# A nanobody against a DUF3223 domain

The target was a DUF3223 domain-containing protein from Pseudomonadota, and the sequence used may be just one domain of it.

Target sequence: MAKKVTVKSGTVYTTLGAAQAYFDALREGTAIEGKLSDPDRSDVLDIYHRYCQLDSWAGEVKDTVDVVAVWDNRQRGRGQYAQTKTFAVVSESGERSIFSIGKALAKIAV

The binder was a 113-residue nanobody, numbered here sequentially along its chain rather than by an antibody scheme.

Starting design: QVQLQESGGGLVQAGGSLRLSCAASGNIDSFNIMGWYRQAPGKEREFVAAITRRGRAFYADSVKGRFTISRDNAKNTVYLQMNSLKPEDTAVYYCASIGGGYWGQGTQVTVSS

Folding the sequences together gives this model.
Amino acid sequence: MAKKVTVKSGTVYTTLGAAQAYFDALREGTAIEGKLSDPDRSDVLDIYHRYCQLDSWAGEVKDTVDVVAVWDNRQRGRGQYAQTKTFAVVSESGERSIFSIGKALAKIAV
Amino acid sequence: QVQLQESGGGLVQAGGSLRLSCAASGNIDSFNIMGWYRQAPGKEREFVAAITRRGRAFYADSVKGRFTISRDNAKNTVYLQMNSLKPEDTAVYYCASIGGGYWGQGTQVTVSS
């Protein structure tokens, strides 16, 4: 039985893979430091908070207002750091939290 | 199982245009989001463009305004219109089923100055 993903805007992705494909394309098509627009912004913020709650993540940034695409400089692969594009949520105070949209979607799928 | 076949690559002068095609066969459900990546020698494969089944398009910053992705769902074919080509666009272009794990074999695009 395929797990589904429902997002705040009301879209239902009938498989996890469909959701991951959409948000991967969204991430890749968002300029570095570019902000998401609604409904994508609201959907990704909702996904982030649902993920943090289900995963019991103590580092959850609260009062998030924006999502931006950023380079993730974590250790992986070539050279000094593997640079991958990822989403970061941004709080009213400017605090940022990078998270894996793919892992978040996998966690909230039902 | 899905097979993806690219065509339309070639040699073109800077400022010129090319139109790439990607014909897909097999399991249609894997074609929800289709797209193009490219890889220049010595560089990582990078995202170029993607299009949903309903026609929403996404573009890398480096190609916005110059490239247009489209699809013909009846023909299971995705197109990439590449205008105002630059030498930096030189790469092997791969068609992909985004999230579906299927890739074409690639088509070479070479832009001479």

The site was mostly a helical face of the target running from Gly17 to Gly29. It offered the small side chains of Ala18, Ala21 and Ala25, the larger Tyr22 and Leu26, and the acidic Asp24 and Glu28. Nearby lay Tyr13 in a strand, Ala31 in a loop and helical Asp40.

In the starting model, binder Ile33 of CDR1 lay against target Ala21 and Tyr22, and Ile98 of CDR3 against Ala21. From CDR2, Phe58 covered target Tyr22, Ala25 and Leu26, while Arg56 hydrogen-bonded to Tyr22 and formed a salt bridge with Asp40. Framework residues Phe47 and Asp61 met target Glu28 and Ala31, respectively.

All structures and outcomes here came from computation, and no affinity was measured. Each step made substitutions in the binder and was compared with the baseline, the best design up to that point.

## The loops over the helical face

Step 1 assessed Asn32→Asp/Phe58→Arg/Tyr59→Ser, and the binder was predicted to fall far short of the baseline. It could not be placed on the target with confidence. Asn32 and Tyr59 had only grazed target Ala18 and Gly29, whereas Phe58 had covered a largely nonpolar patch. Putting a charge there was a plausible cause, though the substitutions were not tested separately.

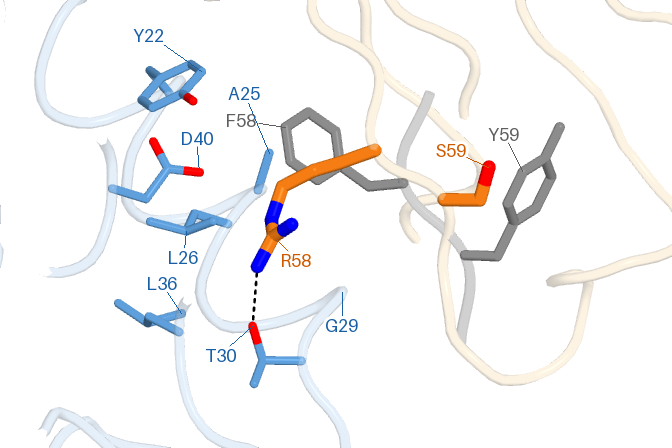
Phe58→Arg/Tyr59→Ser near target Tyr22, Ala25, Leu26 and Gly29, with old side chains gray, new ones orange and target residues blue. In every panel, a dashed line is a polar contact in that particular model; the description keeps to bonds found in a majority of the models.

In step 2, Ile33→Val/Tyr59→Ala/Gly99→Gln was expected to make recognition deteriorate sharply. Again no reliable pose emerged. Valine shortened the side chain facing target Ala21 and Tyr22, alanine removed the ring beside Gly29, and glutamine added bulk where glycine had skimmed Ala21. Blame could not be assigned to any one of them.

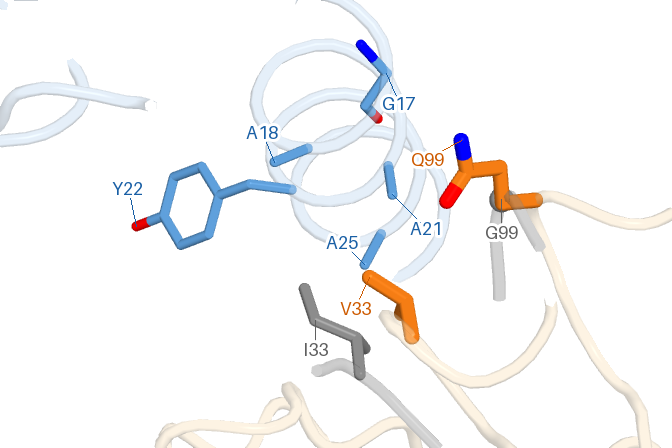
Ile33→Val/Gly99→Gln beside target Gly17, Ala18, Ala21, Tyr22 and Ala25.

Binding under Gly99→Asn, step 3, was predicted to be severely impaired. The light touch on target Ala21 gave way to an uncertain placement of the whole binder. Asparagine's short polar side chain may have suited this spot poorly, or the loop as it then stood may have relied on glycine's flexibility.

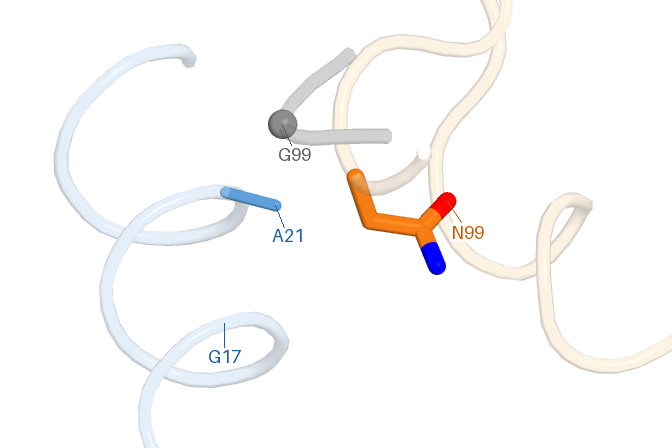
Gly99→Asn, laid onto the earlier design's pose, near target Gly17 and Ala21.

The step 4 variant, Phe58→Leu/Tyr59→Gln, gave a large predicted affinity loss and no dependable pose. Leucine kept position 58 hydrophobic but lacked the flat ring that had spanned target Tyr22, Ala25 and Leu26. Glutamine simultaneously replaced the tyrosine near Gly29, so either could have contributed. The starting design remained the baseline.

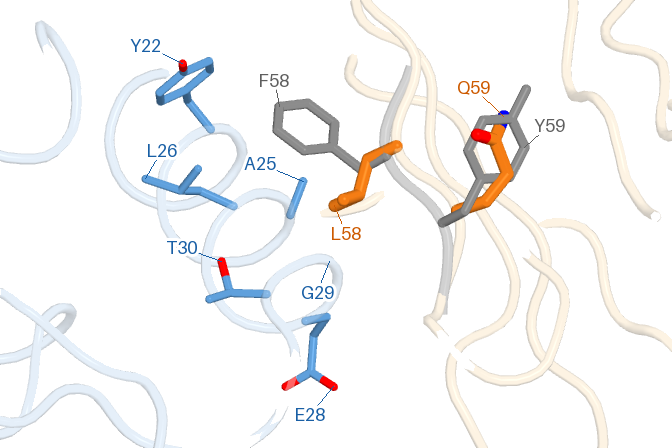
Phe58→Leu/Tyr59→Gln, superimposed on the earlier pose, with target Tyr22, Ala25, Leu26 and Gly29.

## CDR1 and the near side of CDR2

For step 5, Phe31→Ile/Asn32→Tyr, the short version was likely better binding. Where Asn32 had merely brushed target Ala18, Tyr32 lay against Gly17 and Ala18 and hydrogen-bonded to Thr15. Binder Ile33 also gained contact with target Ala25. Small residues leave a helix surface open to an aromatic ring, which suggested a role for the tyrosine. Position 31 made no steady contact in either form, but an indirect effect was not excluded. Both substitutions entered the baseline.

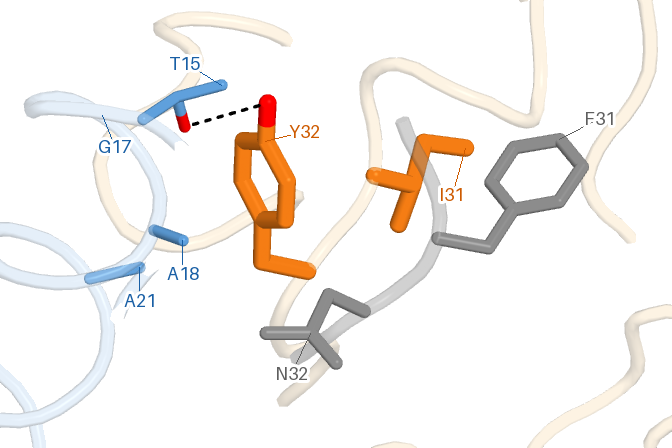
Phe31→Ile/Asn32→Tyr with target Thr15, Gly17, Ala18 and Ala21.

Step 6 assessed Thr52→Trp, and the modelled binder badly underperformed the baseline. Threonine had sat at the edge of target Tyr22, and with tryptophan no pose was trustworthy. The large indole may have been hard to accommodate near a tyrosine already engaged by binder Arg56 and Phe58.

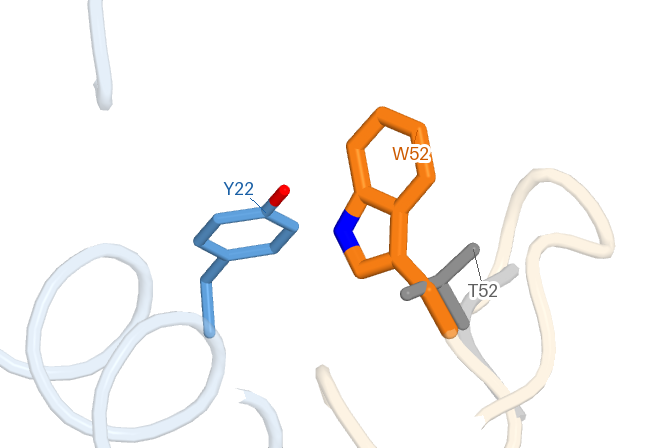
Thr52→Trp, laid onto the earlier design's pose, beside target Tyr22.

With Thr52→Trp/Arg53→Ile in step 7, recognition was expected to deteriorate. This time Trp52 did settle against target Tyr22, while position 53 had no steady contact as either arginine or isoleucine. The loss was smaller than with tryptophan alone, for reasons the contacts did not reveal. Tryptophan could therefore fit, but the added packing did not yield a better design.

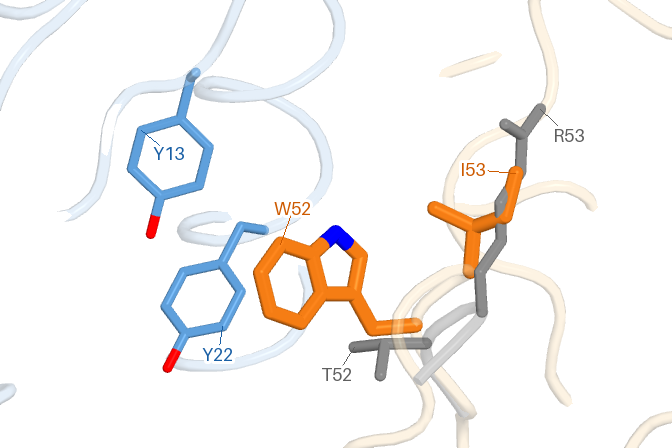
Thr52→Trp/Arg53→Ile near target Tyr13 and Tyr22.

Binding under Tyr32→Ile/Thr52→Ile, step 8, was computed to be heavily impaired, and the pose became uncertain. Isoleucine could offer neither Tyr32's hydrogen bond to target Thr15 nor its flat face over Gly17 and Ala18. The other isoleucine removed a hydroxyl near target Tyr22. Their effects could not be separated, and the step 5 design stayed the baseline.

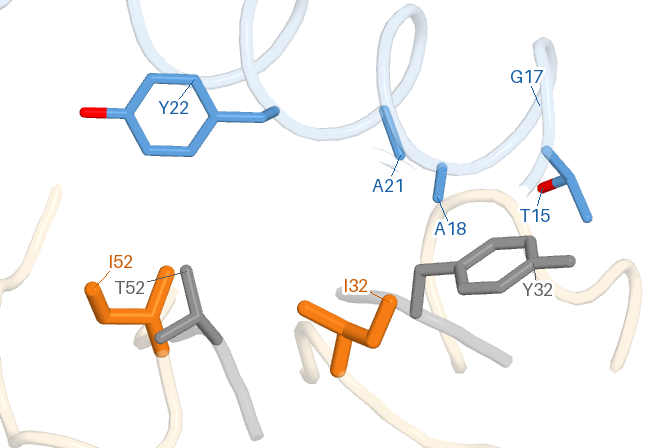
Tyr32→Ile/Thr52→Ile with target Thr15, Gly17, Ala18, Ala21 and Tyr22.

## CDR3 and the margins of the site

The step 9 variant, Ile98→Trp/Gly99→Trp, showed a steep predicted affinity loss. In the baseline, Ile98 only lightly touched target Ala21, Asp24 and Ala25, and Gly99 grazed Asp24. Adjacent tryptophans left no credible pose, perhaps because they were too bulky for a short loop facing a shallow surface.

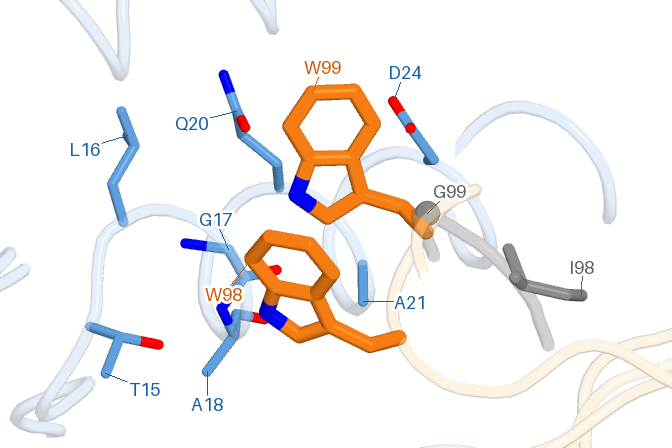
Ile98→Trp/Gly99→Trp near target Gly17, Ala18, Gln20, Ala21 and Asp24.

For Tyr59→Arg in step 10, the verdict was likely worse binding. Both side chains made only marginal contact with target Gly29, so the contacts did not explain the decline. The tyrosine may have helped support the binder's own structure next to Phe58.

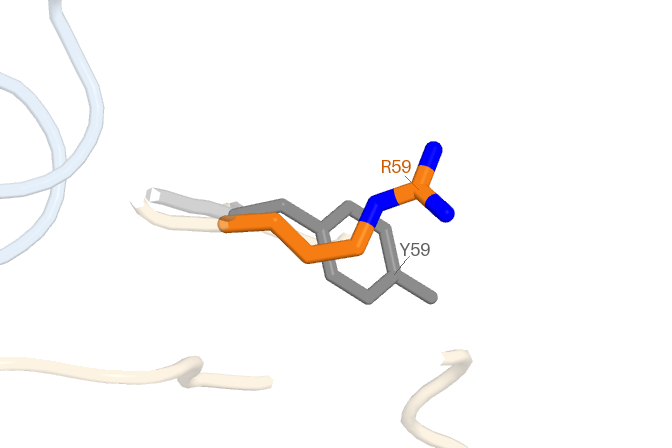
Tyr59→Arg, with no target residue close enough to be drawn.

Step 11 assessed Tyr32→Gln/Ile33→Ser/Arg53→Tyr, and the binder was predicted to perform about like the baseline. Gln32 kept target Ala18 but gave up Gly17 and the bond to Thr15. Ser33 lost Tyr22 and Ala25, yet stayed against Ala21 and hydrogen-bonded to its backbone. Position 53 still had no steady partner.

Elsewhere, binder Tyr37 gained a hydrogen bond to target Glu28, and Thr52 closed onto Tyr22. Binder Phe58 exchanged target Tyr22 for Gly29, and Asp61 left Ala31. The gains and losses apparently balanced, and the baseline was kept.

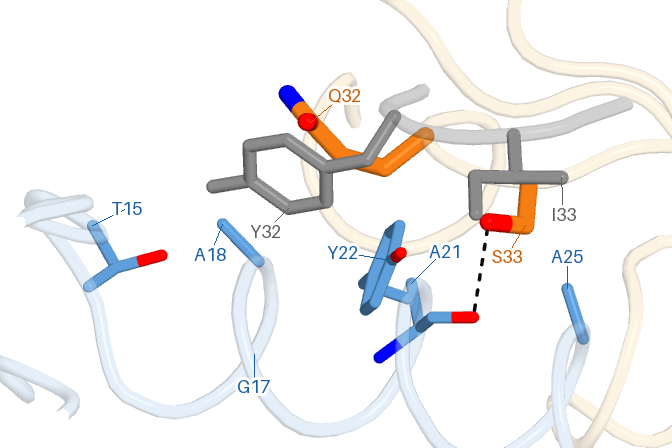
Tyr32→Gln/Ile33→Ser with target Thr15, Gly17, Ala18, Ala21, Tyr22 and Ala25.

With Ile33→Thr/Ile98→Leu/Gly99→Asn in step 12, recognition was expected to deteriorate greatly. Thr33 held target Ala21 but lost Tyr22 and Ala25. Leu98 rested on Ala25, Asn99 on Ala21, and binder Arg56 gained packing against target Tyr22. These modest shifts did not account for so large a decline. Asn99 was a suspect because it had fared badly alone in step 3.

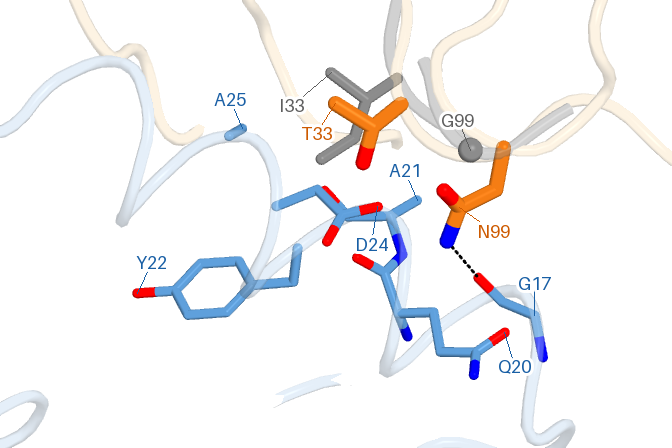
Ile33→Thr/Gly99→Asn near target Gly17, Ala21, Tyr22, Asp24 and Ala25.

## Around target Tyr22 and Ala21

Binding under Phe58→Pro, step 13, was predicted to be drastically impaired, with no convincing pose. Proline removed the aromatic cover from target Tyr22, Ala25 and Leu26. It also restricts the backbone and lacks an amide hydrogen, so local distortion may have added to the damage.

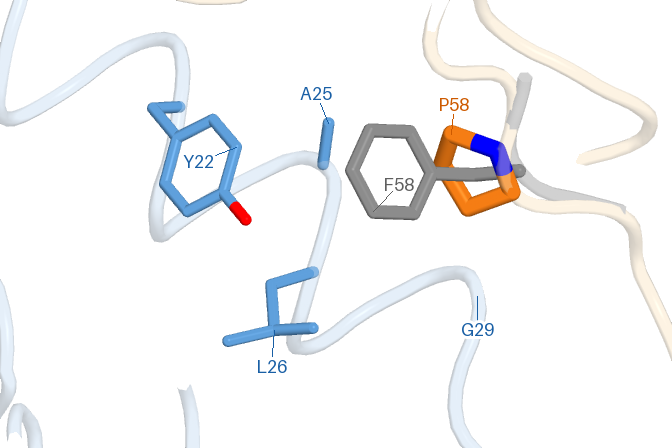
Phe58→Pro, superimposed on the earlier pose, with target Tyr22, Ala25, Leu26 and Gly29.

The step 14 variant, Arg56→Lys/Ile98→Phe/Gly99→Glu, gave a predicted affinity gain. Lys56 preserved both the hydrogen bond to target Tyr22 and the salt bridge with Asp40. Phe98 turned isoleucine's loose approach into packing on Ala21 and Ala25, and Glu99 also lay against Ala21. A ring plausibly suited the exposed alanines, and glutamate's methylenes could touch the helix while its charge stayed solvated. Position 99 thus did not require glycine in this setting. No substitution earned individual credit, and all three were carried forward.

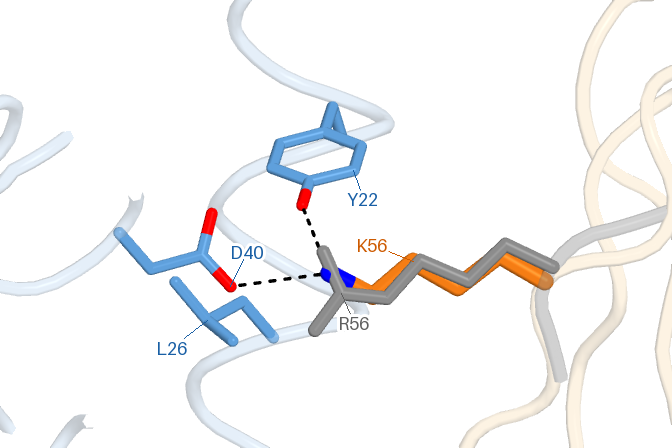
Arg56→Lys with target Tyr22, Leu26 and Asp40.

For Ile33→Val in step 15, the short version was likely better binding. Valine kept target Ala21 but released Tyr22 and Ala25, while binder Phe98 gained contact with target Asp24. The smaller side chain may have let CDR3 settle more closely on the helix. This substitution had been part of the unfavorable step 2, but here, alone and on a different background, it joined the baseline.

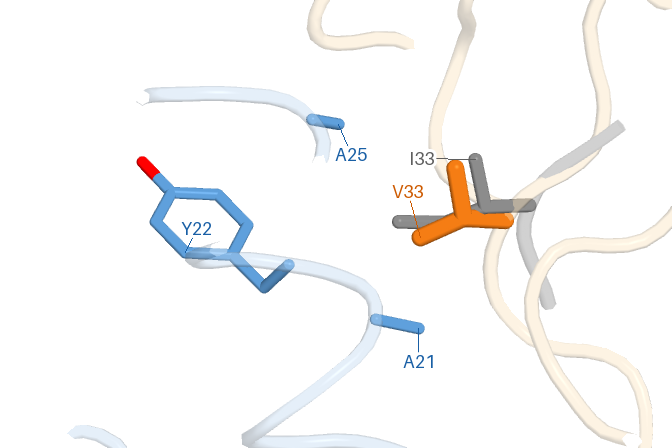
Ile33→Val beside target Ala21, Tyr22 and Ala25.

Step 16 assessed Phe58→Leu, and the modelled binder fell well below the baseline. Leucine still reached target Tyr22, Ala25 and Leu26, but the surrounding interface shifted. Binder Val33 and Phe47 gained packing on target Tyr22 and Gly29, respectively, and Tyr37 hydrogen-bonded to Glu28. Meanwhile, binder Tyr32 left target Tyr22, Lys56 lost its hydrogen bond to that residue, and Phe98 left Asp24. The ring at 58 therefore seemed to set how the binder sat, beyond supplying hydrophobic contact.

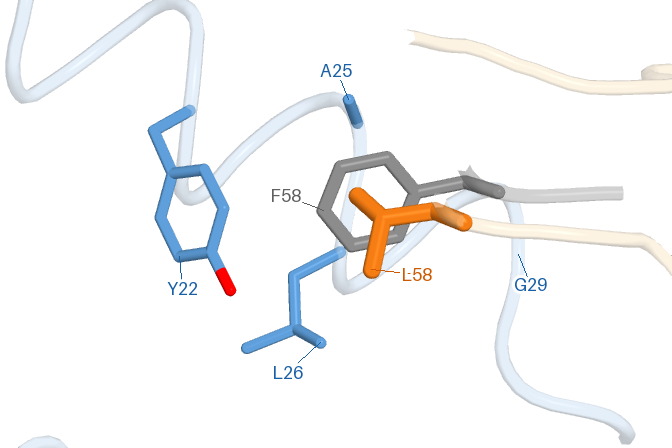
Phe58→Leu with target Tyr22, Ala25, Leu26 and Gly29.

With Tyr32→Pro/Tyr59→Gly in step 17, recognition was expected to deteriorate. Tyr32 by then lay against target Ala18 and Tyr22, and proline retained only Ala18. Gly59 skimmed target Gly29 as tyrosine had, and binder Glu99 lost its packing on target Ala21. Reduced coverage or altered backbone flexibility could have been responsible, and neither substitution was kept.

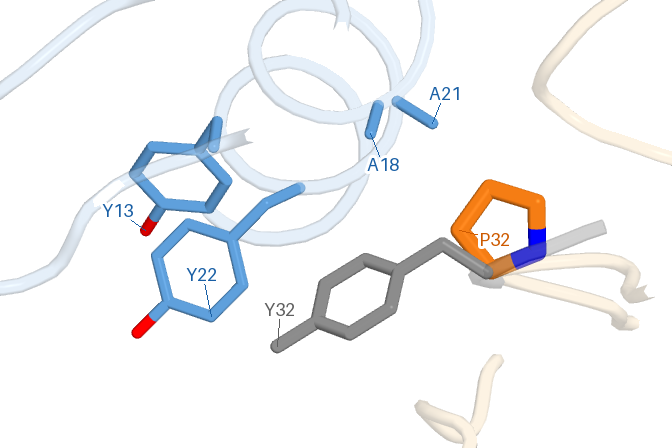
Tyr32→Pro near target Tyr13, Ala18, Ala21 and Tyr22.

## What the target asks of a binder

The best design overall came from step 15 and carried Phe31→Ile/Asn32→Tyr/Ile33→Val/Arg56→Lys/Ile98→Phe/Gly99→Glu. It was predicted to bind far better than the start, and its interface was modelled with confidence.

Final design: QVQLQESGGGLVQAGGSLRLSCAASGNIDSIYVMGWYRQAPGKEREFVAAITRRGKAFYADSVKGRFTISRDNAKNTVYLQMNSLKPEDTAVYYCASFEGGYWGQGTQVTVSS

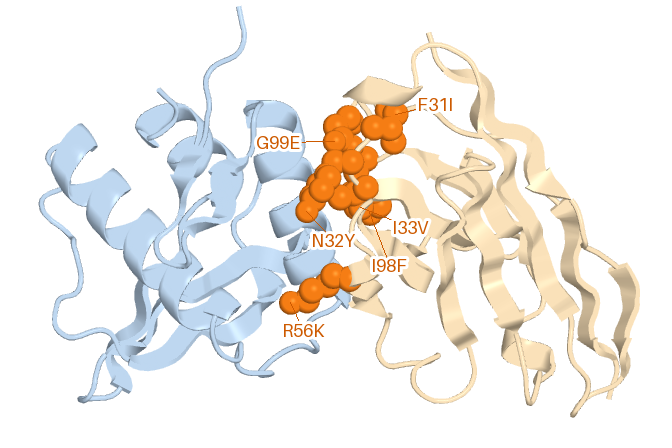
The whole final complex, with the target pale blue, the binder pale orange and side chains that differ from the start as orange spheres.

The predictions favored aromatic cover of the alanine-rich helix. Binder Phe58, over target Tyr22, Ala25 and Leu26, had the strongest support, since every variant replacing it fared far worse. Tyr32 over target Ala18 and Tyr22, and Phe98 over Ala21, Asp24 and Ala25, extended that cover. Both arrived with other substitutions, however, and Gln32 was tolerated in one combination.

Alongside these rings, the predictions favored compact side chains: Val33 on target Ala21 and Thr52 against Tyr22. Position 56 carried a long, positive side chain, lysine or arginine, that reached target Asp40 and hydrogen-bonded to Tyr22. Binder Glu99 lay along target Gly17, Ala18 and Ala21, while the unchanged Phe47 and Asp61 met Glu28 and Ala31.

The predictions argued against losing the ring at 58, placing tryptophan at 52 or at both 98 and 99, using asparagine at 99, and replacing Tyr59 despite its slight contact. They favored side chains that fitted the helix together, and extra contacts alone did not reliably improve a design.